A glutamate at the end of a helix sits in the middle of this site, with nonpolar side chains on either side and an exposed loop just beyond. It belongs to the target, a DNA-binding transcriptional regulator of the ArsR family from Hyphomicrobiales.

Target sequence: MTRRLDEQSINSAATLLSAIENPKRLAILRILIEGEMPVGHLAETVGLSQSALSQHLAKLRNANVVQTRRDAQTIYYFSRSEPVRQILAALEDIFSEPVSKLSHSA

Starting nanobody: EVQLLESGGGLVQPGGSLRLSCAASGFTFKDSLMSWVRQAPGKGPEWVSGIGGYFRGTYYADSVKGRFTISRDNSKNTLYLQMNSLRAEDTAVYYCAKTKIFGSLKGLEYRGQGTLVTVSS

Modelled complex:
């Protein structure tokens, strides 16, 4: 049995976590994992200047957790990262109020 | 078969309010991105607002931000648009839509027949 393969997985996990540990980058990913958004709308949506958004998007691109698509002069951001989807779903389960309280009366 | 049925349109004075509803069926509503789109007489369609499925984030065109509120009730498969501080330029047919892209008409997969909102001074 060997433990050396686990070191690379740990490094990959740490890289992913470092990319998403920021509140604004989490907010960006919650948008982009569900659908595409034109980059021009994204800054206002998450409450950032264009230059601050650009820095955050660069970190997300470098971690390969977001992708882009160009349609004419418009750049769309989105995320197809399965690890990101799973982490965001887990965080939602951990920190969100259970919906079952509202459906009890039905 | 995907069905989207809008209601709640009508005649209202400037400064007034209306709440639109959209009954959805034929797809998994709770997982779907939903939008409101409007088309004023003689003009092209305009994206108004969108809401995410799982995380339920809300998004607005600049022209309606602060005045309109999108919401959804996944237990009733219903999308809502609360429109406050209405202006004459808000006069349009409003369409409920299932989409893949926030902030753009290019992602529309399905839309309803619409409900007319008239803001008349």
């Amino acid at each position: 049995m060997t433990r050396r393969l686990d070191e690379q997985s740990i490094n990959s996990a740490a890289t992913l976590l470092s990319a998403i540990e920021n509140p604004k980058r989490l907010a960006i990913l919650r948008i982009l994992i569900e659908g595409e958004m034109p980059v021009g709308h994204l800054a206002e949506t998450v409450g950032l200047s264009q230059s601050a958004l650009s820095q955050h998007l660069a970190k997300l691109r470098n971690a390969n957790v977001v992708q882009t698509r160009r349609d004419a002069q418009t750049i769309y951001y989105f995320s197809r990262s399965e690890p990101v989807r799973q982490i965001l779903a887990a965080l939602e389960d951990i920190f969100s109020e259970p919906v079952s309280k509202l459906s009890h009366s039905a | 078969e995907v069905q989207l049925l809008e209601s709640g349109g009508g005649l209202v004075q400037p400064g007034g309010s209306l709440r639109l509803s959209c009954a959805a069926s034929g797809f998994t509503f709770k997982d779907s991105l939903m939008s409101w789109v409007r088309q004023a007489p003689g003009k092209g369609p305009e994206w108004v607002s969108g809401i995410g499925g799982y995380f339920r984030g809300t998004y607005y065109a600049d022209s309606v931000k602060g005045r309109f509120t999108i919401s959804r009730d996944n237990s009733k498969n219903t999308l809502y648009l609360q429109m406050n501080s209405l202006r004459a330029e808000d006069t349009a047919v409003y369409y409920c839509a299932k989409t893949k892209i926030f902030g753009s008409l290019k992602g529309l997969e399905y839309r309803g027949q619409g409900t007319l909102v008239t803001v008349s001074s």

Every structure here is modelled, and every gain, loss or tie is calculated rather than measured. Numbering runs sequentially along each chain, not by an antibody scheme.

In the starting design, our first running best, CDR2 makes backbone hydrogen bonds to that glutamate, target Glu34, while CDR3 pairs with the backbone of target Glu36. Binder Lys65 and Lys106 form salt bridges with target Glu44 and Asp71, respectively.

What happens when CDR2 exchanges aromatic residues through Y54F and Y59W?

Result: Predicted binding is essentially unchanged, and the start remains the running best. Binder Phe54 rests on target Glu34 and Ala89 instead of Glu92, while binder Trp59 keeps target Ile31 and Thr45 but loses Met37. The pose shifts, apparently to an equivalent fit.

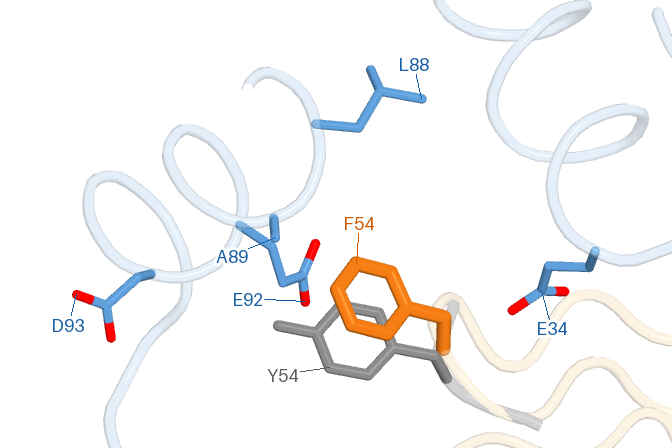
Y54F near target Glu34, Ala89 and Glu92, with the old side chain gray, the new one orange and target residues blue. The close-ups each come from a single predicted structure, whose polar contacts are dashed; the text follows the consensus of the predictions, so the two can differ.

What does a larger ring in CDR3, F102W, do?

Result: It is predicted to boost binding greatly, and this mutant becomes the running best. Like phenylalanine, binder Trp102 touches target Met37 and pairs with the Glu36 backbone, but it also covers target Ile31 and Gly35 and hydrogen-bonds to the Ile31 backbone. The indole's broad face and NH donor probably explain the gain. Nearby, binder Tyr59 leaves target Ile31 and hydrogen-bonds to His41.

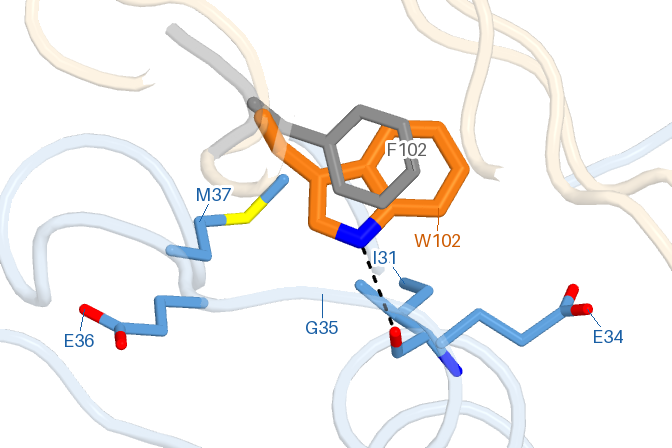
F102W beside target Ile31, Gly35, Glu36 and Met37.

How do I101R and S104W, also in CDR3, fare?

Result: The calculation strongly disfavors them. Binder Ile101 had rested on target Glu36 and Tyr76, with binder Ser104 grazing Tyr76. The mutant cannot be placed reliably, so crowding by the larger side chains is only a guess.

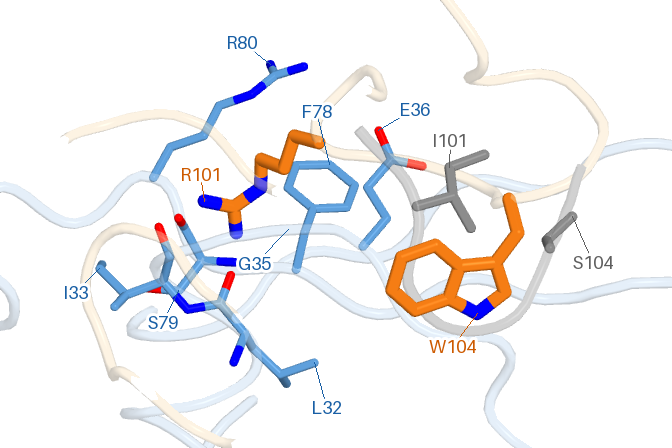
I101R and S104W, overlaid on the earlier pose, near target Glu36, Phe78 and Arg80.

Suppose we combine G57V in CDR2 with K100R in CDR3?

Result: Predicted binding is improved, and both substitutions are carried forward. Where glycine made no lasting contact, binder Val57 lies against target Arg30 and Ile31, plausibly filling a vacant space. Binder Arg100 keeps the backbone pairing with target Glu36 and adds a salt bridge to it, but approaches the positive target Arg69.

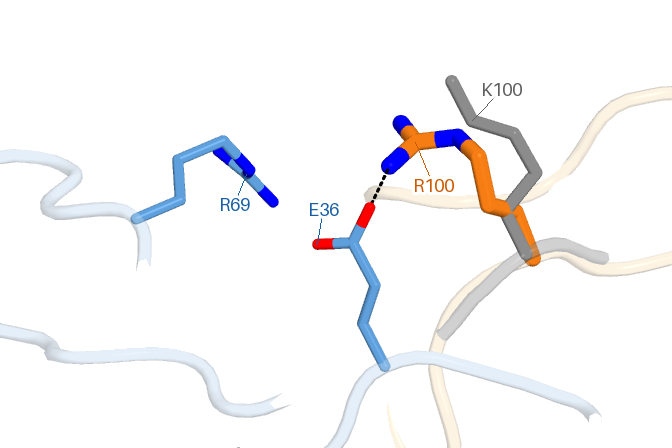
K100R with target Glu36 and Arg69.

What about G53K in CDR2 with I101H in CDR3?

Result: This mutant is far inferior by the score. Binder Lys53 adds packing against target Glu34, and binder His101 keeps isoleucine's partners while hydrogen-bonding to target Glu36 and Arg69. Binder Phe55 loses its packing against Glu34, but the contacts do not explain so large a drop.

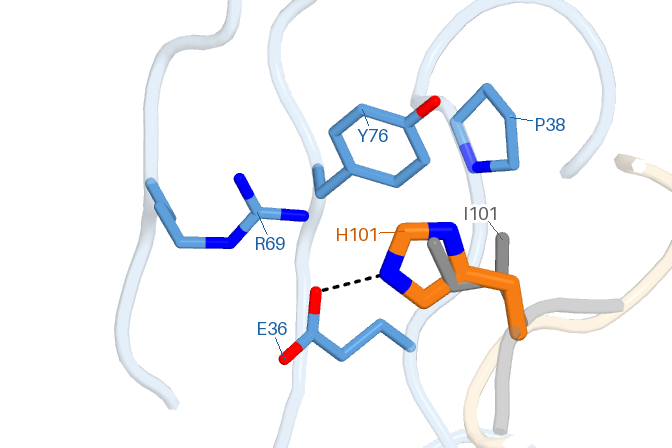
I101H among target Glu36, Pro38, Arg69 and Tyr76.

How does the site respond to R56G in CDR2 together with W102E?

Result: Predicted binding is sharply reduced. Binder position 56 only brushes target Glu34 either way. Binder Glu102 keeps the backbone pairing and target Met37, but forfeits tryptophan's packing and hydrogen bonds at target Ile31 and Gly35. A negative charge probably also suits this acidic neighborhood poorly.

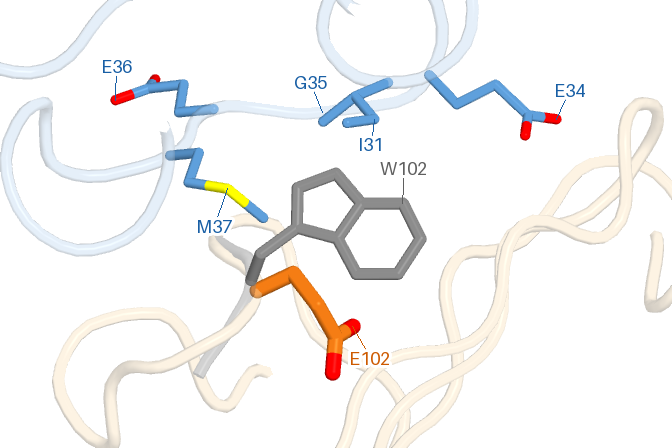
W102E beside target Ile31, Glu34, Gly35 and Glu36.

What follows from adding a hydroxyl and trimming a side chain in CDR2, with F55Y and V57A?

Result: The pair is predicted to be highly deleterious. Binder Tyr55 retains most of phenylalanine's packing and hydrogen-bonds to the target Ala89 backbone, while binder Ala57 loses target Arg30 and hardly reaches Ile31. Burying a hydroxyl, losing valine's packing, or both may be responsible.

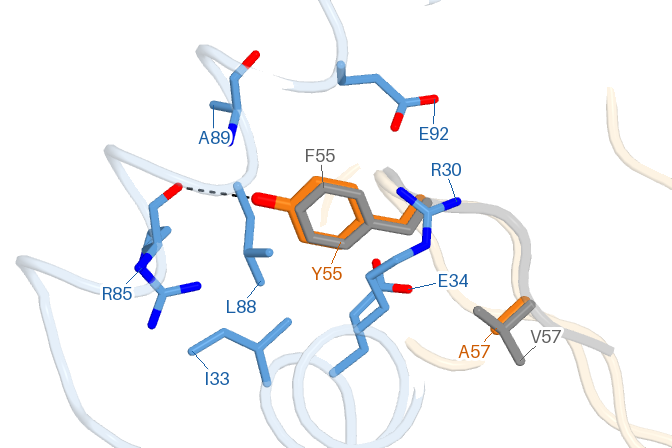
F55Y and V57A near target Arg30, Ile33, Leu88 and Ala89.

And if F55N accompanies I101H?

Result: The mutant is heavily disfavored by the calculation, and no dependable pose emerges. Binder Phe55 had nestled among target Arg30, Ile33, Glu34, Leu88, Ala89 and Glu92. Small, polar asparagine seems a poor filler for that space, though His101 may share the blame.

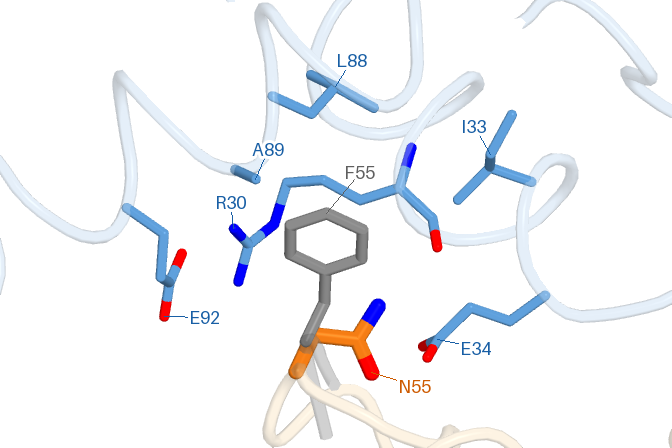
F55N, overlaid on the earlier pose, among target Arg30, Ile33 and Leu88.

Where does R56G lead when paired with W102F?

Result: To a mutant far inferior by the score. Binder Gly56 stays at the margin, and binder Phe102 still covers target Ile31, Gly35 and Met37, but lacks tryptophan's hydrogen bonds to the Ile31 and Gly35 backbone. Together with F102W alone, this suggests that the indole supplies more than packing.

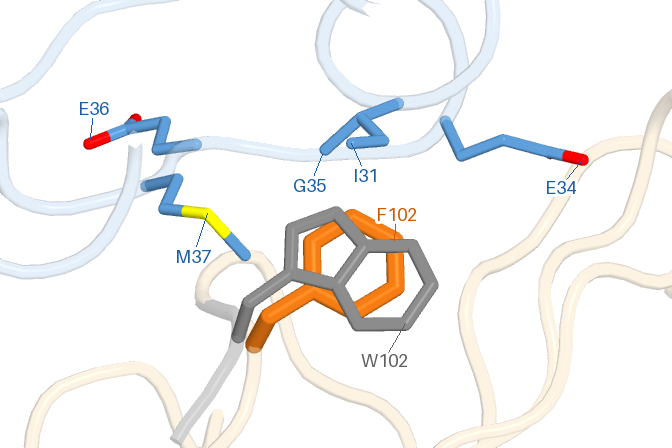
W102F against target Ile31, Gly35 and Met37.

Does it matter if R100K restores the lysine?

Result: The substitution is predicted to be neutral, and the running best keeps Arg100. Backbone pairing with target Glu36 survives, while the salt bridge and the repulsion from target Arg69 both disappear, perhaps cancelling. This points to G57V as the source of the earlier joint gain.

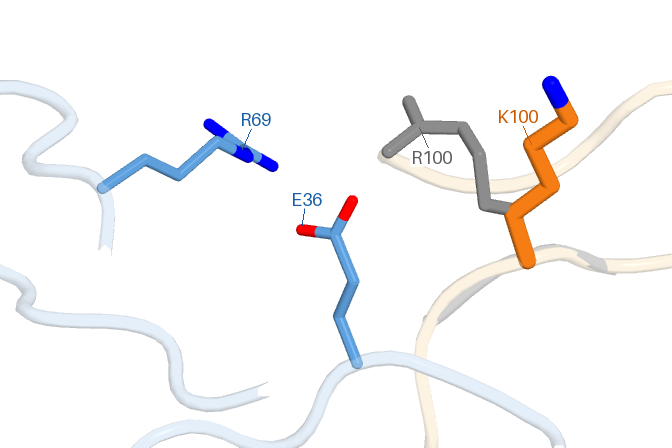
R100K with target Glu36 and Arg69.

What comes of D31S in CDR1 plus Y54G in CDR2?

Result: They are predicted to diminish binding. Binder position 31 has no stable contact in either form. Binder Gly54 gives up tyrosine's packing against target Ala89 and Glu92 and its hydrogen bond to Asp93, and binder Phe55 loses its backbone bond to target Glu34. Y54G is therefore the likelier cause.

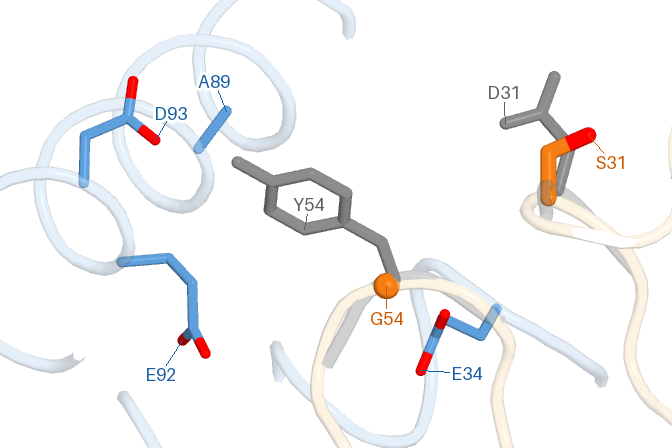
Y54G and D31S, with target Glu34, Ala89, Glu92 and Asp93.

How do the neighboring substitutions G53Y and Y54R compare with the running best?

Result: The calculation favors them, and this mutant takes over as the running best. Both positions keep their backbone bonds to target Glu34, against which binder Tyr53 now also packs. Binder Arg54 still lies along target Ala89 and Glu92, adds a hydrogen bond to the Ala89 backbone and forms a salt bridge with Asp93. A long, positive side chain should suit this acidic helix, but neither substitution is tested alone.

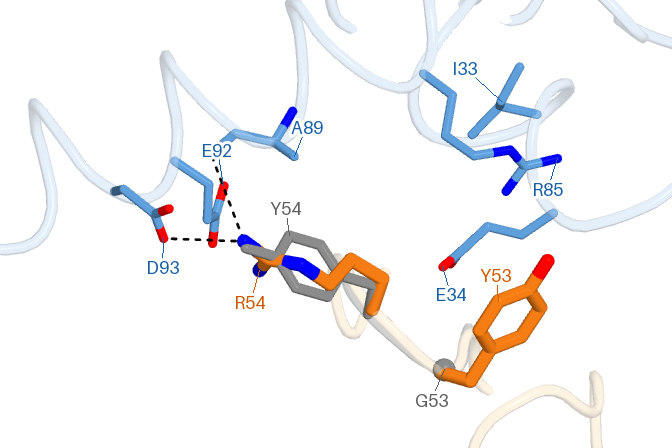
Y54R and G53Y near target Glu34, Ala89, Glu92 and Asp93.

What should we expect from R56S with W102Y?

Result: Predicted binding is greatly reduced. Binder Ser56 loses a faint contact with target Glu34, yet binder Tyr102 preserves tryptophan's contacts, even the hydrogen bond to target Ile31. Binder Arg54 and Phe55 lose some hold around target Ala89 and Glu92. The contacts explain this only partly, but a donor on a ring may not be enough.

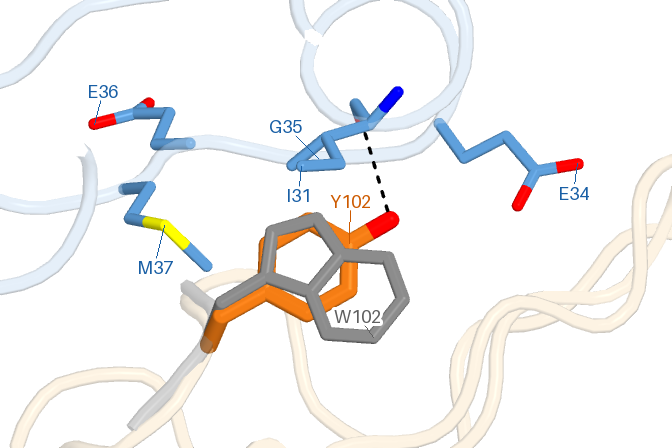
W102Y beside target Ile31, Glu34, Gly35 and Met37.

What if Y53N and W102I each replace a ring?

Result: The combination is predicted to be strongly deleterious. Binder Asn53 maintains the contacts with target Glu34. Binder Ile102 touches target Ile31 and Met37 but loses Gly35 and the Ile31 hydrogen bond, and binder Arg54 again loosens. Isoleucine probably cannot reproduce the flat indole's fit.

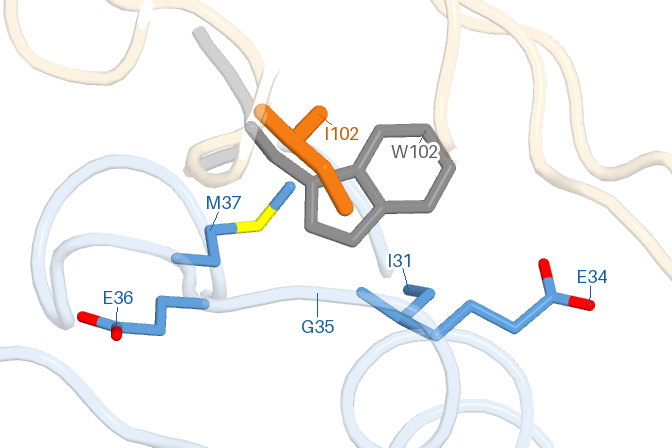
W102I near target Ile31, Gly35 and Met37.

What is the effect of G52L alone, in CDR2?

Result: It is far inferior by the score. Binder Gly52 only skims target Glu34, yet with leucine the model finds no trustworthy pose. Glycine may provide clearance or a backbone shape that the loop needs.

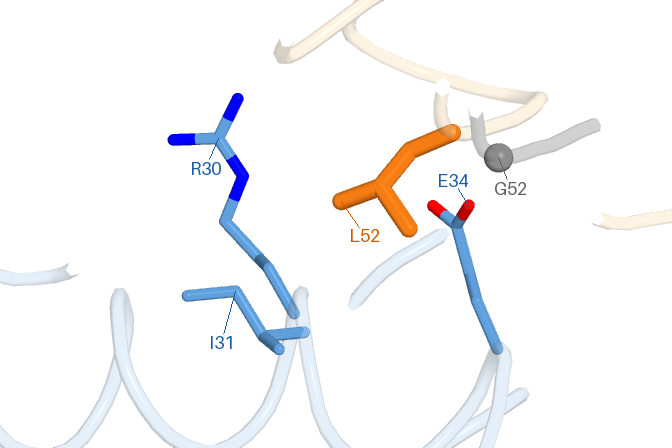
G52L with target Arg30, Ile31 and Glu34.

How does L33V in CDR1 combine with F55T?

Result: The pair is predicted to diminish binding severely, and the placement becomes uncertain. Binder Leu33 had only light contact with target Glu34 and Gly35, so removal of the binder's well-packed Phe55 ring is the more plausible cause, though it is not isolated.

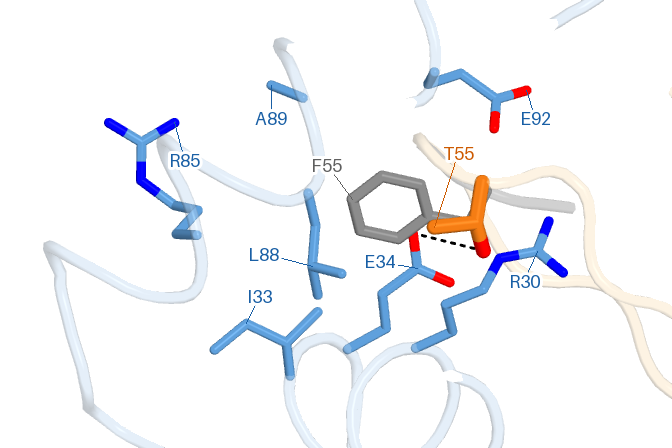
F55T among target Arg30, Ile33, Leu88 and Glu92.

What does a positive charge in CDR1, L33K, bring?

Result: It is strongly disfavored by the calculation. Like leucine, binder Lys33 scarcely meets target Glu34 and Gly35, and it forms no salt bridge, while binder Arg54 loses its packing against target Glu92. These small changes leave the drop largely unexplained; leucine may support the binder's own loops.

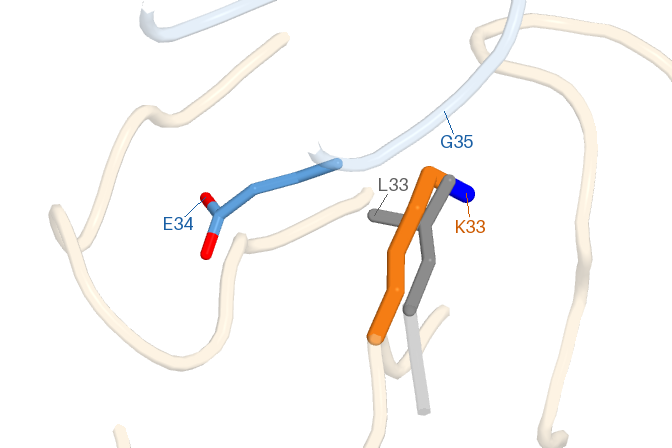
L33K near target Glu34 and Gly35.

The best design in this ranked series carries G53Y, Y54R, G57V, K100R and F102W. It is far superior to the start by the score, and its interface is predicted with confidence.

Final sequence: EVQLLESGGGLVQPGGSLRLSCAASGFTFKDSLMSWVRQAPGKGPEWVSGIGYRFRVTYYADSVKGRFTISRDNSKNTLYLQMNSLRAEDTAVYYCAKTRIWGSLKGLEYRGQGTLVTVSS

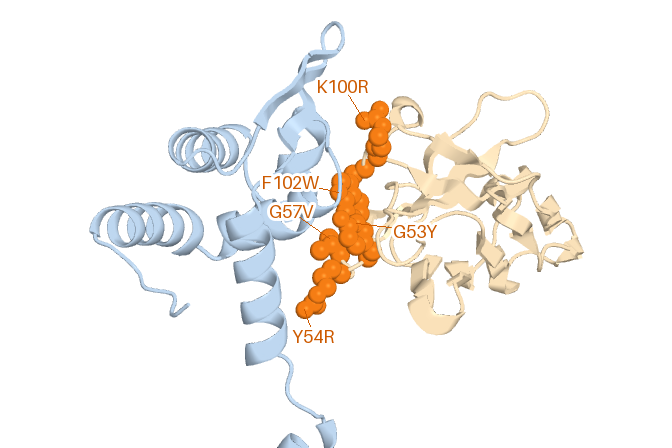
The final complex, with the target pale blue, the binder pale orange and side chains that differ from the start as orange spheres.

So what does this target want from a binder? The predictions most clearly favor tryptophan at binder position 102, covering target Ile31, Gly35 and Met37 while hydrogen-bonding to the backbone. In CDR2 they favor Phe55 against target Ile33 and Leu88, a compact nonpolar Val57 by target Arg30, and the pair Tyr53 and Arg54, reaching target Glu34 and Asp93. Backbone hydrogen bonds to target Glu34 and Glu36 underlie this arrangement, and binder position 100 accepts lysine or arginine.

In the binder, the predictions argue against leucine's bulk at Gly52 and lysine's charge at Leu33. Every mutant replacing Phe55, Ile101 or Trp102 is also disfavored, although each carries a second substitution. Extra hydrogen bonds do not guarantee better predicted binding: the favored designs combine them with side chains that fit the surface.